# A nanobody against a barstar-domain protein from Micromonospora

A lone tryptophan marks the binding site on this barstar (barnase inhibitor) domain-containing protein from Micromonospora. It heads a helical stretch rich in aspartates, beside another made largely of small and aliphatic residues.

Target sequence: MIEGYAFGLPSWLSIADACPTDASGERTVLPAARARSRAGLFTALVGALDLPGHVGRNWDALADSLRDRLDAGPLTLVVDEAAQLLADEPVGHLGLLLAVLGGAAGDAPHPLRVVLRDAPERVPDVRRRTARALPRR

Starting nanobody (VHH): EVQLVESGGGLVQPGGSLRLSCAASGFILSYFGISWVRQAPGKGLEWIGRIGIDGSVDYNPSLQSLVTISRDNSKNTLYLQMNSLRAEDTATYYCARGYFGKGELDYWGQGTTVTVSS

In silico complex, binder last:
């Protein structure tokens, strides 16, 4: 049964119960336990993606920095324990993060792949949160 | 193919109001910050304002009381509401996409012309 994989997710985004073993480009892991809040997410992403420390802590600045990072090469971002991602924030914040990632994935010269990973029992919750956060189309 | 198409321009009397539209295709508008920019005849480009990914808007301070930028994500469309129009607001109005912090606008629409005249 297809739980919306082929129809519900953009090509740059996948949801899995295991880390990818065949990632193209640099693979970076974001532990979502450190990214339950907006502030924690920005700090964790600055570190995980080796972004300049002076990058503004707003969504537009993150988008600019990610696009600049993808000029250097492809990137696979693996989010561990993804059910925790922005879990301390209203649901709209996950939507803003996905917008930043999607804009970069669509425009950058090198591909971005994002894997939302969690234990099998939490994957359905991750799928539901993600579906609510993606734009309807 | 990334496209931005402005519309809604025309002739308006001084003191009047006008709402311009910028329809985006080939990309999801809310994934990017988008600016409105204008160019009066014989003059340089003047930045009006920008709506960011989170929906917050930054305005040119000299125009802030006269304009409102908004976005309708379901229509993939950006709007510029202009009020109390004056002759000096006569210009071609563009929407443009680009980097937030670098001030670089890399995708532009064709523009829509507003003429403020009696």
């Amino acid at each position: 049964m297809i739980e919306g994989y082929a129809f519900g997710l953009p090509s740059w985004l996948s949801i899995a119960d295991a880390c990818p073993t065949d990632a193209s480009g640099e693979r970076t892991v974001l532990p979502a336990a450190r990214a339950r809040s907006r502030a924690g997410l920005f700090t964790a992403l600055v570190g995980a993606l080796d972004l300049p420390g002076h990058v503004g802590r707003n969504w537009d600045a993150l988008a600019d920095s990610l696009r600049d990072r993808l000029d250097a090469g492809p990137l696979t971002l693996v989010v561990d324990e993804a059910a925790q991602l922005l879990a301390d924030e209203p649901v709209g914040h996950l939507g803003l993060l996905l917008a930043v990632l999607g804009g970069a994935a669509g425009d950058a010269p090198h591909p971005l792949r994002v894997v939302l990973r969690d234990a099998p029992e939490r994957v359905p919750d991750v799928r539901r949160r993600t579906a609510r956060a993606l734009p309807r189309r | 193919e990334v496209q931005l198409v402005e519309s809604g321009g025309g002739l308006v009397q001084p003191g009047g109001s006008l709402r311009l539209s910028c329809a985006a295709s080939g990309f999801i508008l809310s994934y990017f910050g988008i600016s409105w920019v204008r160019q009066a005849p014989g003059k340089g480009l003047e930045w009006i304002g920008r709506i960011g990914i989170d929906g917050s808007v930054d305005y040119n301070p000299s125009l802030q009381s006269l304009v409102t930028i908004s976005r309708d994500n379901s229509k993939n469309t950006l709007y510029l509401q202009m009020n109390s129009l004056r002759a000096e607001d006569t210009a071609t109005y563009y929407c443009a996409r680009g980097y937030f912090g670098k001030g670089e606008l890399d995708y532009w629409g064709q523009g829509t012309t507003v003429t403020v005249s009696s």

All structures and outcomes are computed rather than measured, with changes in binding reflecting how a prediction rates each variant's interface. Each trial mutates the best nanobody so far, called the parent sequence. Numbering is sequential along each chain and follows no antibody scheme.

## Trial 1

Tyr31Phe alters a CDR1 ring lying against target Ala99, Gly102, Gly103 and Pro135, while Ile53Asn alters a CDR2 residue that touches target Asp60 and makes a backbone hydrogen bond to it. Predicted binding is much weaker. No reliable pose emerges, and either the lost hydroxyl or the more polar residue 53 could be responsible.

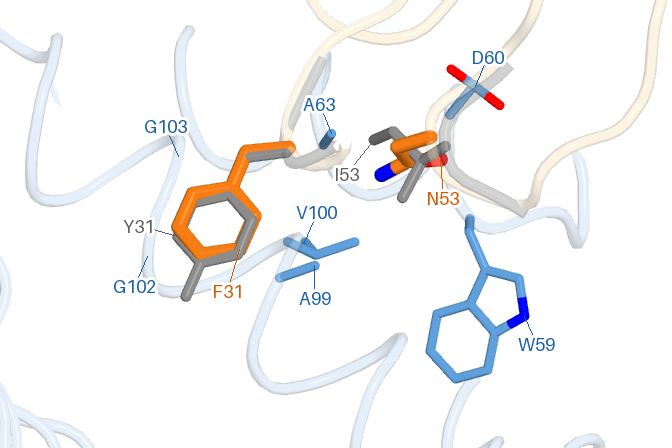
Tyr31Phe and Ile53Asn laid onto the parent's pose, with old side chains gray, new ones orange and target residues, including Asp60 and Ala99, blue. Each close-up shows one of several predicted models, with close polar atoms joined by dashes; only those that persist from model to model count as bonds in the text.

## Trial 2

Ile53Pro changes the same contact with target Asp60, and Tyr99Arg replaces a CDR3 ring that rests on target Asp64 and Arg67 and hydrogen-bonds to Asp68. The pair underperforms badly in silico. Its placement is uncertain; proline may distort CDR2, but neither mutation is isolated.

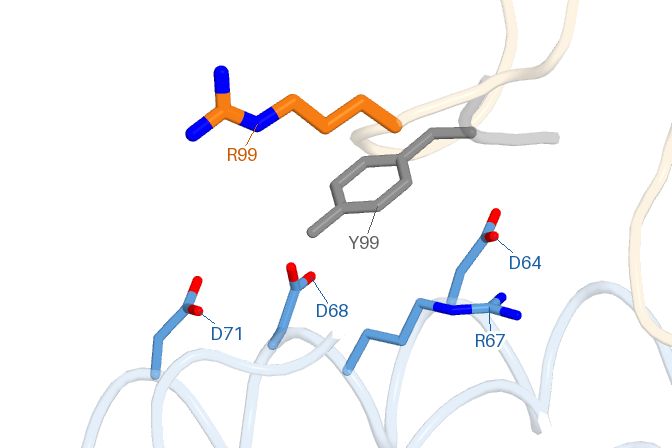
Tyr99Arg overlaid on the parent's pose, near target Asp64, Arg67 and Asp68.

## Trial 3

Tyr31Phe alone removes the hydroxyl from the ring covering target Ala99, Gly102, Gly103 and Pro135. This variant is expected to be a weaker binder, and it lacks a dependable pose. The hydroxyl seems to matter, although tyrosine's packing contacts do not explain why.

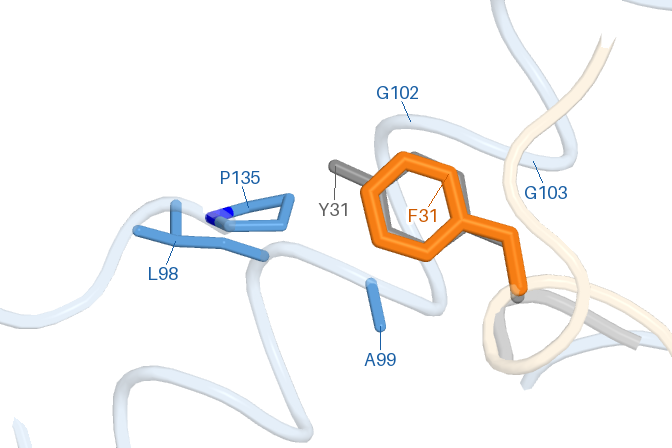
Tyr31Phe beside target Ala99, Gly102, Gly103 and Pro135.

## Trial 4

Tyr31Val replaces that ring, and Asp54Trp replaces a CDR2 acid that touches target Trp59 and Leu96 close to the like-charged Asp60. The combination is computed to be highly unfavorable, leaving the interface undefined. Valine may cover too little surface, or tryptophan may need too much room.

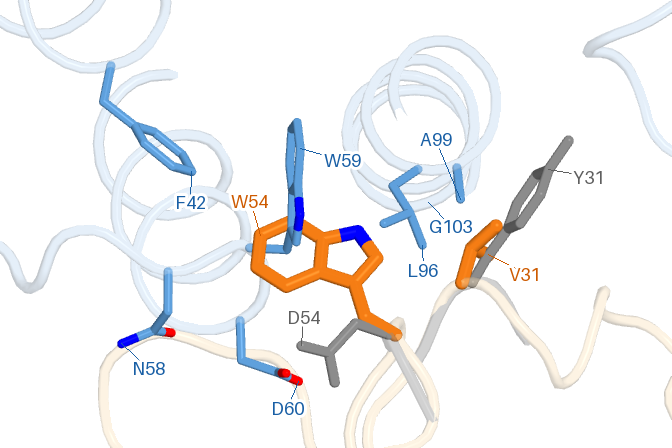
Asp54Trp and Tyr31Val superimposed on the parent's pose, with target Trp59, Asp60, Leu96 and Ala99.

## Trial 5

Arg97Lys exchanges the CDR3 base that forms a salt bridge with target Asp107. Predicted binding is improved, and this becomes the parent sequence. Lysine keeps the bridge, and binder Asp106 gains one with target Arg67. The benefit may therefore come from an adjustment of the surrounding loop.

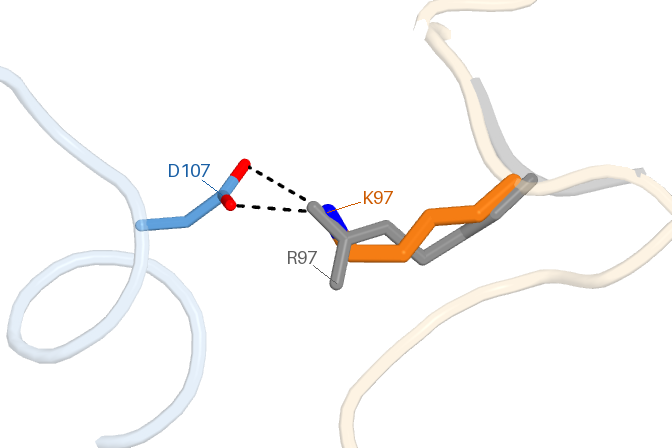
Arg97Lys next to target Asp107.

## Trial 6

Gly33Met adds a side chain where CDR1 just grazes target Asp60, and Tyr99Gly removes the one meeting target Asp64, Arg67 and Asp68. Predicted binding is sharply reduced. Without a trustworthy pose, crowding at 33 and lost contacts or a floppier loop at 99 are all plausible.

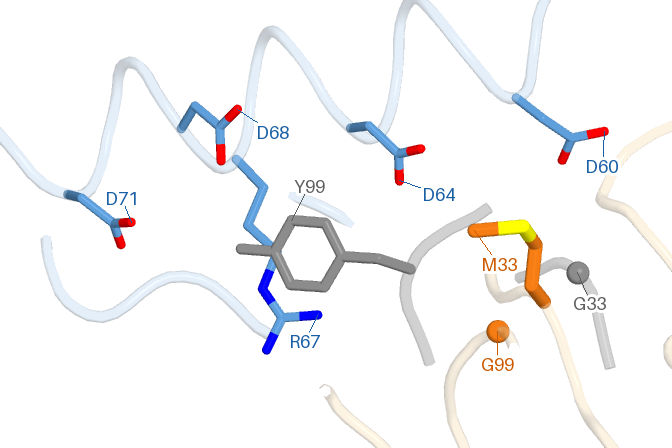
Tyr99Gly and Gly33Met, with target Asp60, Asp64, Arg67 and Asp68.

## Trial 7

Ser30Thr and Phe32Val both fall in CDR1, where the serine brushes target Ala99 and the phenylalanine sits against target Gly103 and Asp107. The result is expected to be a far weaker binder. It cannot be placed reliably. Losing the aromatic face seems the likelier cause, though threonine may contribute.

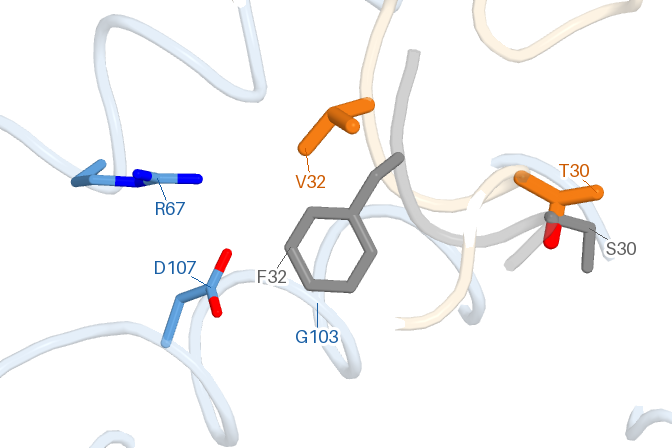
Phe32Val and Ser30Thr, with target Arg67, Gly103 and Asp107.

## Trial 8

Ser30Asp puts a charge at the light contact with target Ala99, while Tyr99Leu swaps out the ring facing target Asp64, Arg67 and Asp68. In silico, the variant greatly underperforms the parent sequence. Its contacts are uncertain, but leucine's side chain cannot hydrogen-bond, and another carboxylate may suit this acidic site poorly.

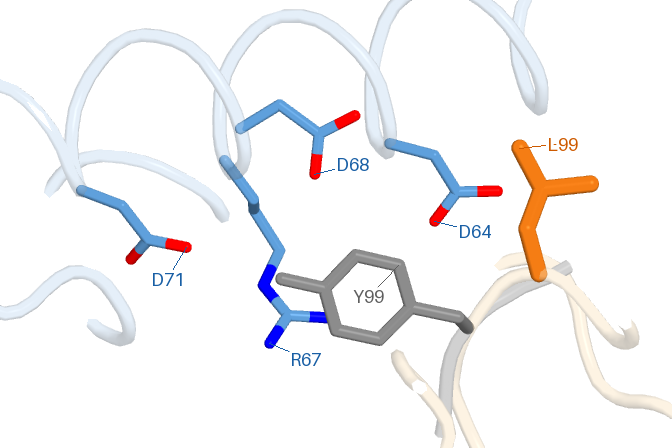
Tyr99Leu facing target Asp64, Arg67, Asp68 and Asp71.

## Trial 9

Tyr31Asn changes the ring over the target's Ala99 to Gly103 patch, and Ile53Arg changes the residue against target Asp60. Predicted binding is far weaker, with no settled orientation. Arginine might seem a natural partner for aspartate, but it may not fit here, or losing the tyrosine may mask any benefit.

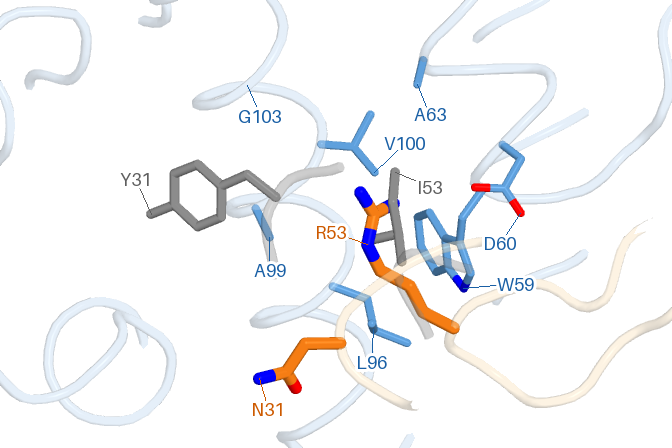
Ile53Arg and Tyr31Asn among target Trp59, Asp60, Ala99 and Gly103.

## Trial 10

Tyr31His puts a different ring over the same patch, and Lys97Tyr replaces the salt-bridge partner of target Asp107. Together they are computed to be strongly unfavorable. No clear pose results; the missing positive charge, the smaller ring or both could account for it.

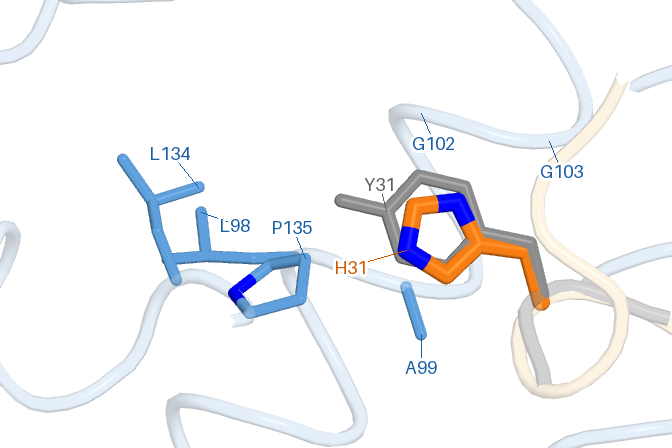
Tyr31His laid onto the parent's pose, by target Ala99, Gly102, Gly103 and Pro135.

## Trial 11

Ile53Phe enlarges the hydrophobic residue that contacts target Asp60 through packing and a backbone hydrogen bond. This single mutation greatly reduces predicted binding. The complex is no longer well defined, which suggests that size and shape matter here beyond hydrophobicity alone.

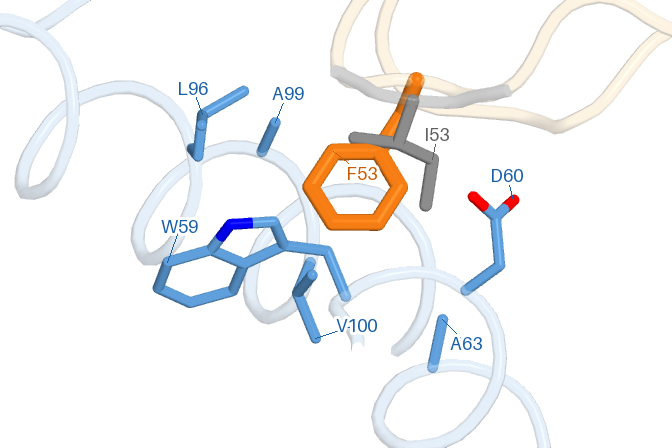
Ile53Phe overlaid on the parent's pose, amid target Trp59, Asp60, Leu96 and Val100.

## Trial 12

Ile28Tyr alters a CDR1 contact with target Pro135, and Asp54Trp replaces the acid touching target Leu96 near Asp60. A much weaker binder is expected, with no convincing pose. Both variants carrying Trp54 fare poorly, hinting that its bulk outweighs any relief of repulsion, but each has a second mutation.

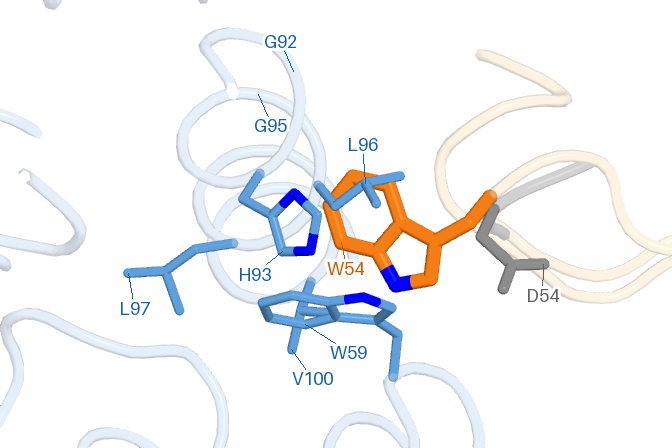
Asp54Trp superimposed on the parent's pose, near target Trp59, His93 and Leu96.

## Trial 13

Tyr99Arg replaces the ring against target Asp64, Arg67 and Asp68. Phe100Tyr modifies its neighbor, which leans on target Asp60 and makes a backbone hydrogen bond to Asp64. Predicted binding is stronger, and both mutations enter the parent sequence.

Arg99 keeps the packing and forms a salt bridge with target Asp68, despite lying near the positive Arg67. Tyr100 retains phenylalanine's contacts and also reaches target Ala61. The bridges from binder Lys102 to target Asp68 and from binder Asp106 to target Arg67 disappear. Either mutation could supply the gain, and arginine's tolerance here points toward proline as the problem in trial 2.

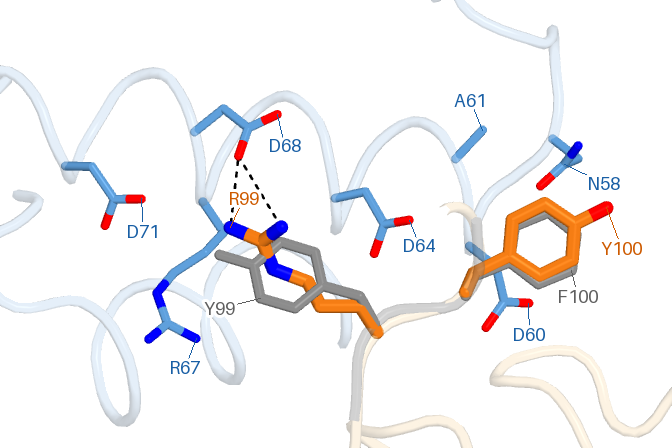
Tyr99Arg and Phe100Tyr along target Asp60, Ala61, Asp64, Arg67 and Asp68.

## Trial 14

Lys97Arg restores the original partner of target Asp107, and Gly101Arg adds a side chain where the CDR3 backbone hydrogen-bonds to target Asp64. The variant outperforms the parent sequence in silico and takes its place. Both interactions persist, and Arg101 adds a salt bridge to target Asp68. That bridge is the likelier source of the gain, since lysine was preferred at 97 earlier, though Gly101Arg is not tested alone.

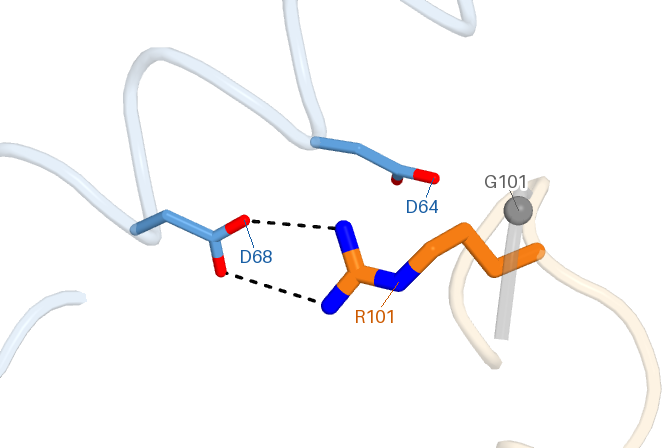
Gly101Arg beside target Asp64 and Asp68.

## Trial 15

Tyr31Val shortens the residue spanning target Ala99, Gly102, Gly103 and Pro135, while Gly33His enlarges the one skimming target Asp60. Predicted binding is greatly reduced, and the pose becomes unreliable. The revised CDR3 apparently cannot make up for lost packing or added crowding in CDR1.

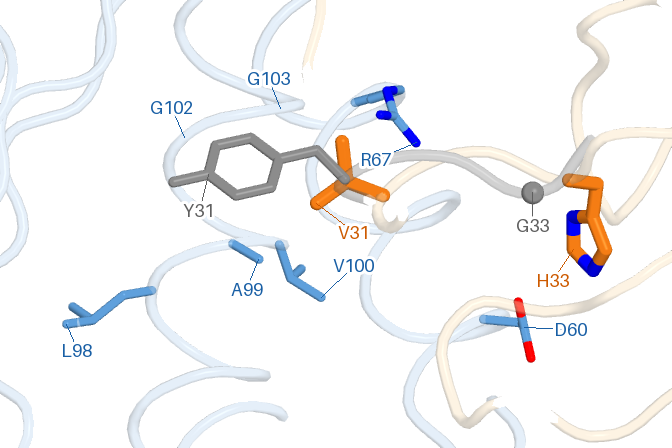
Tyr31Val and Gly33His, with target Asp60, Arg67, Ala99 and Gly103.

## What this target wants from a binder

The best design comes from trial 14 and is expected to be a much stronger binder than the start. It differs by Tyr99Arg, Phe100Tyr and Gly101Arg.

Final sequence: EVQLVESGGGLVQPGGSLRLSCAASGFILSYFGISWVRQAPGKGLEWIGRIGIDGSVDYNPSLQSLVTISRDNSKNTLYLQMNSLRAEDTATYYCARGRYRKGELDYWGQGTTVTVSS

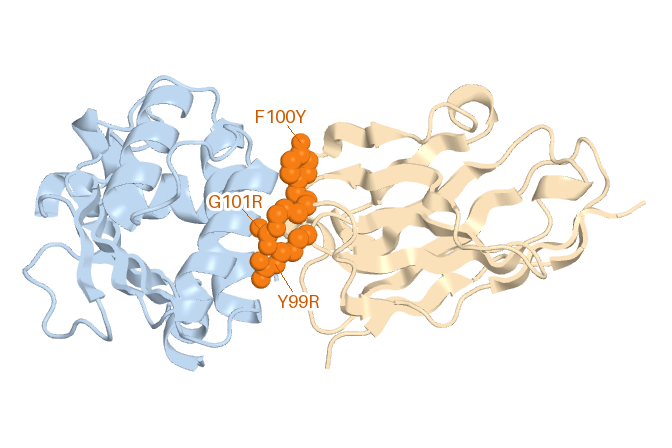
The final complex, with the target pale blue, the binder pale orange and the side chains from Tyr99Arg, Phe100Tyr and Gly101Arg as orange spheres.

The predictions favor a positively charged CDR3 facing the target's aspartates: arginine or lysine at 97 for Asp107, and arginines at 99 and 101 for Asp68. An aromatic residue at binder position 100 covers target Asp60, while the backbone at 100 and 101 hydrogen-bonds to target Asp64.

Elsewhere they favor keeping the starting residues. Binder Tyr31 and Phe32 lay broad rings around target Gly103, binder Ile53 fits against target Asp60, and binder Arg50, never varied, forms a salt bridge with that same aspartate.

The clearest changes to avoid are removing the hydroxyl of binder Tyr31 and putting phenylalanine at 53, since each lowers predicted binding alone. Bulky residues at 33 or 54, valine at 32, an uncharged residue at 97, and glycine or leucine at 99 also look unfavorable, though that evidence comes only from paired mutations.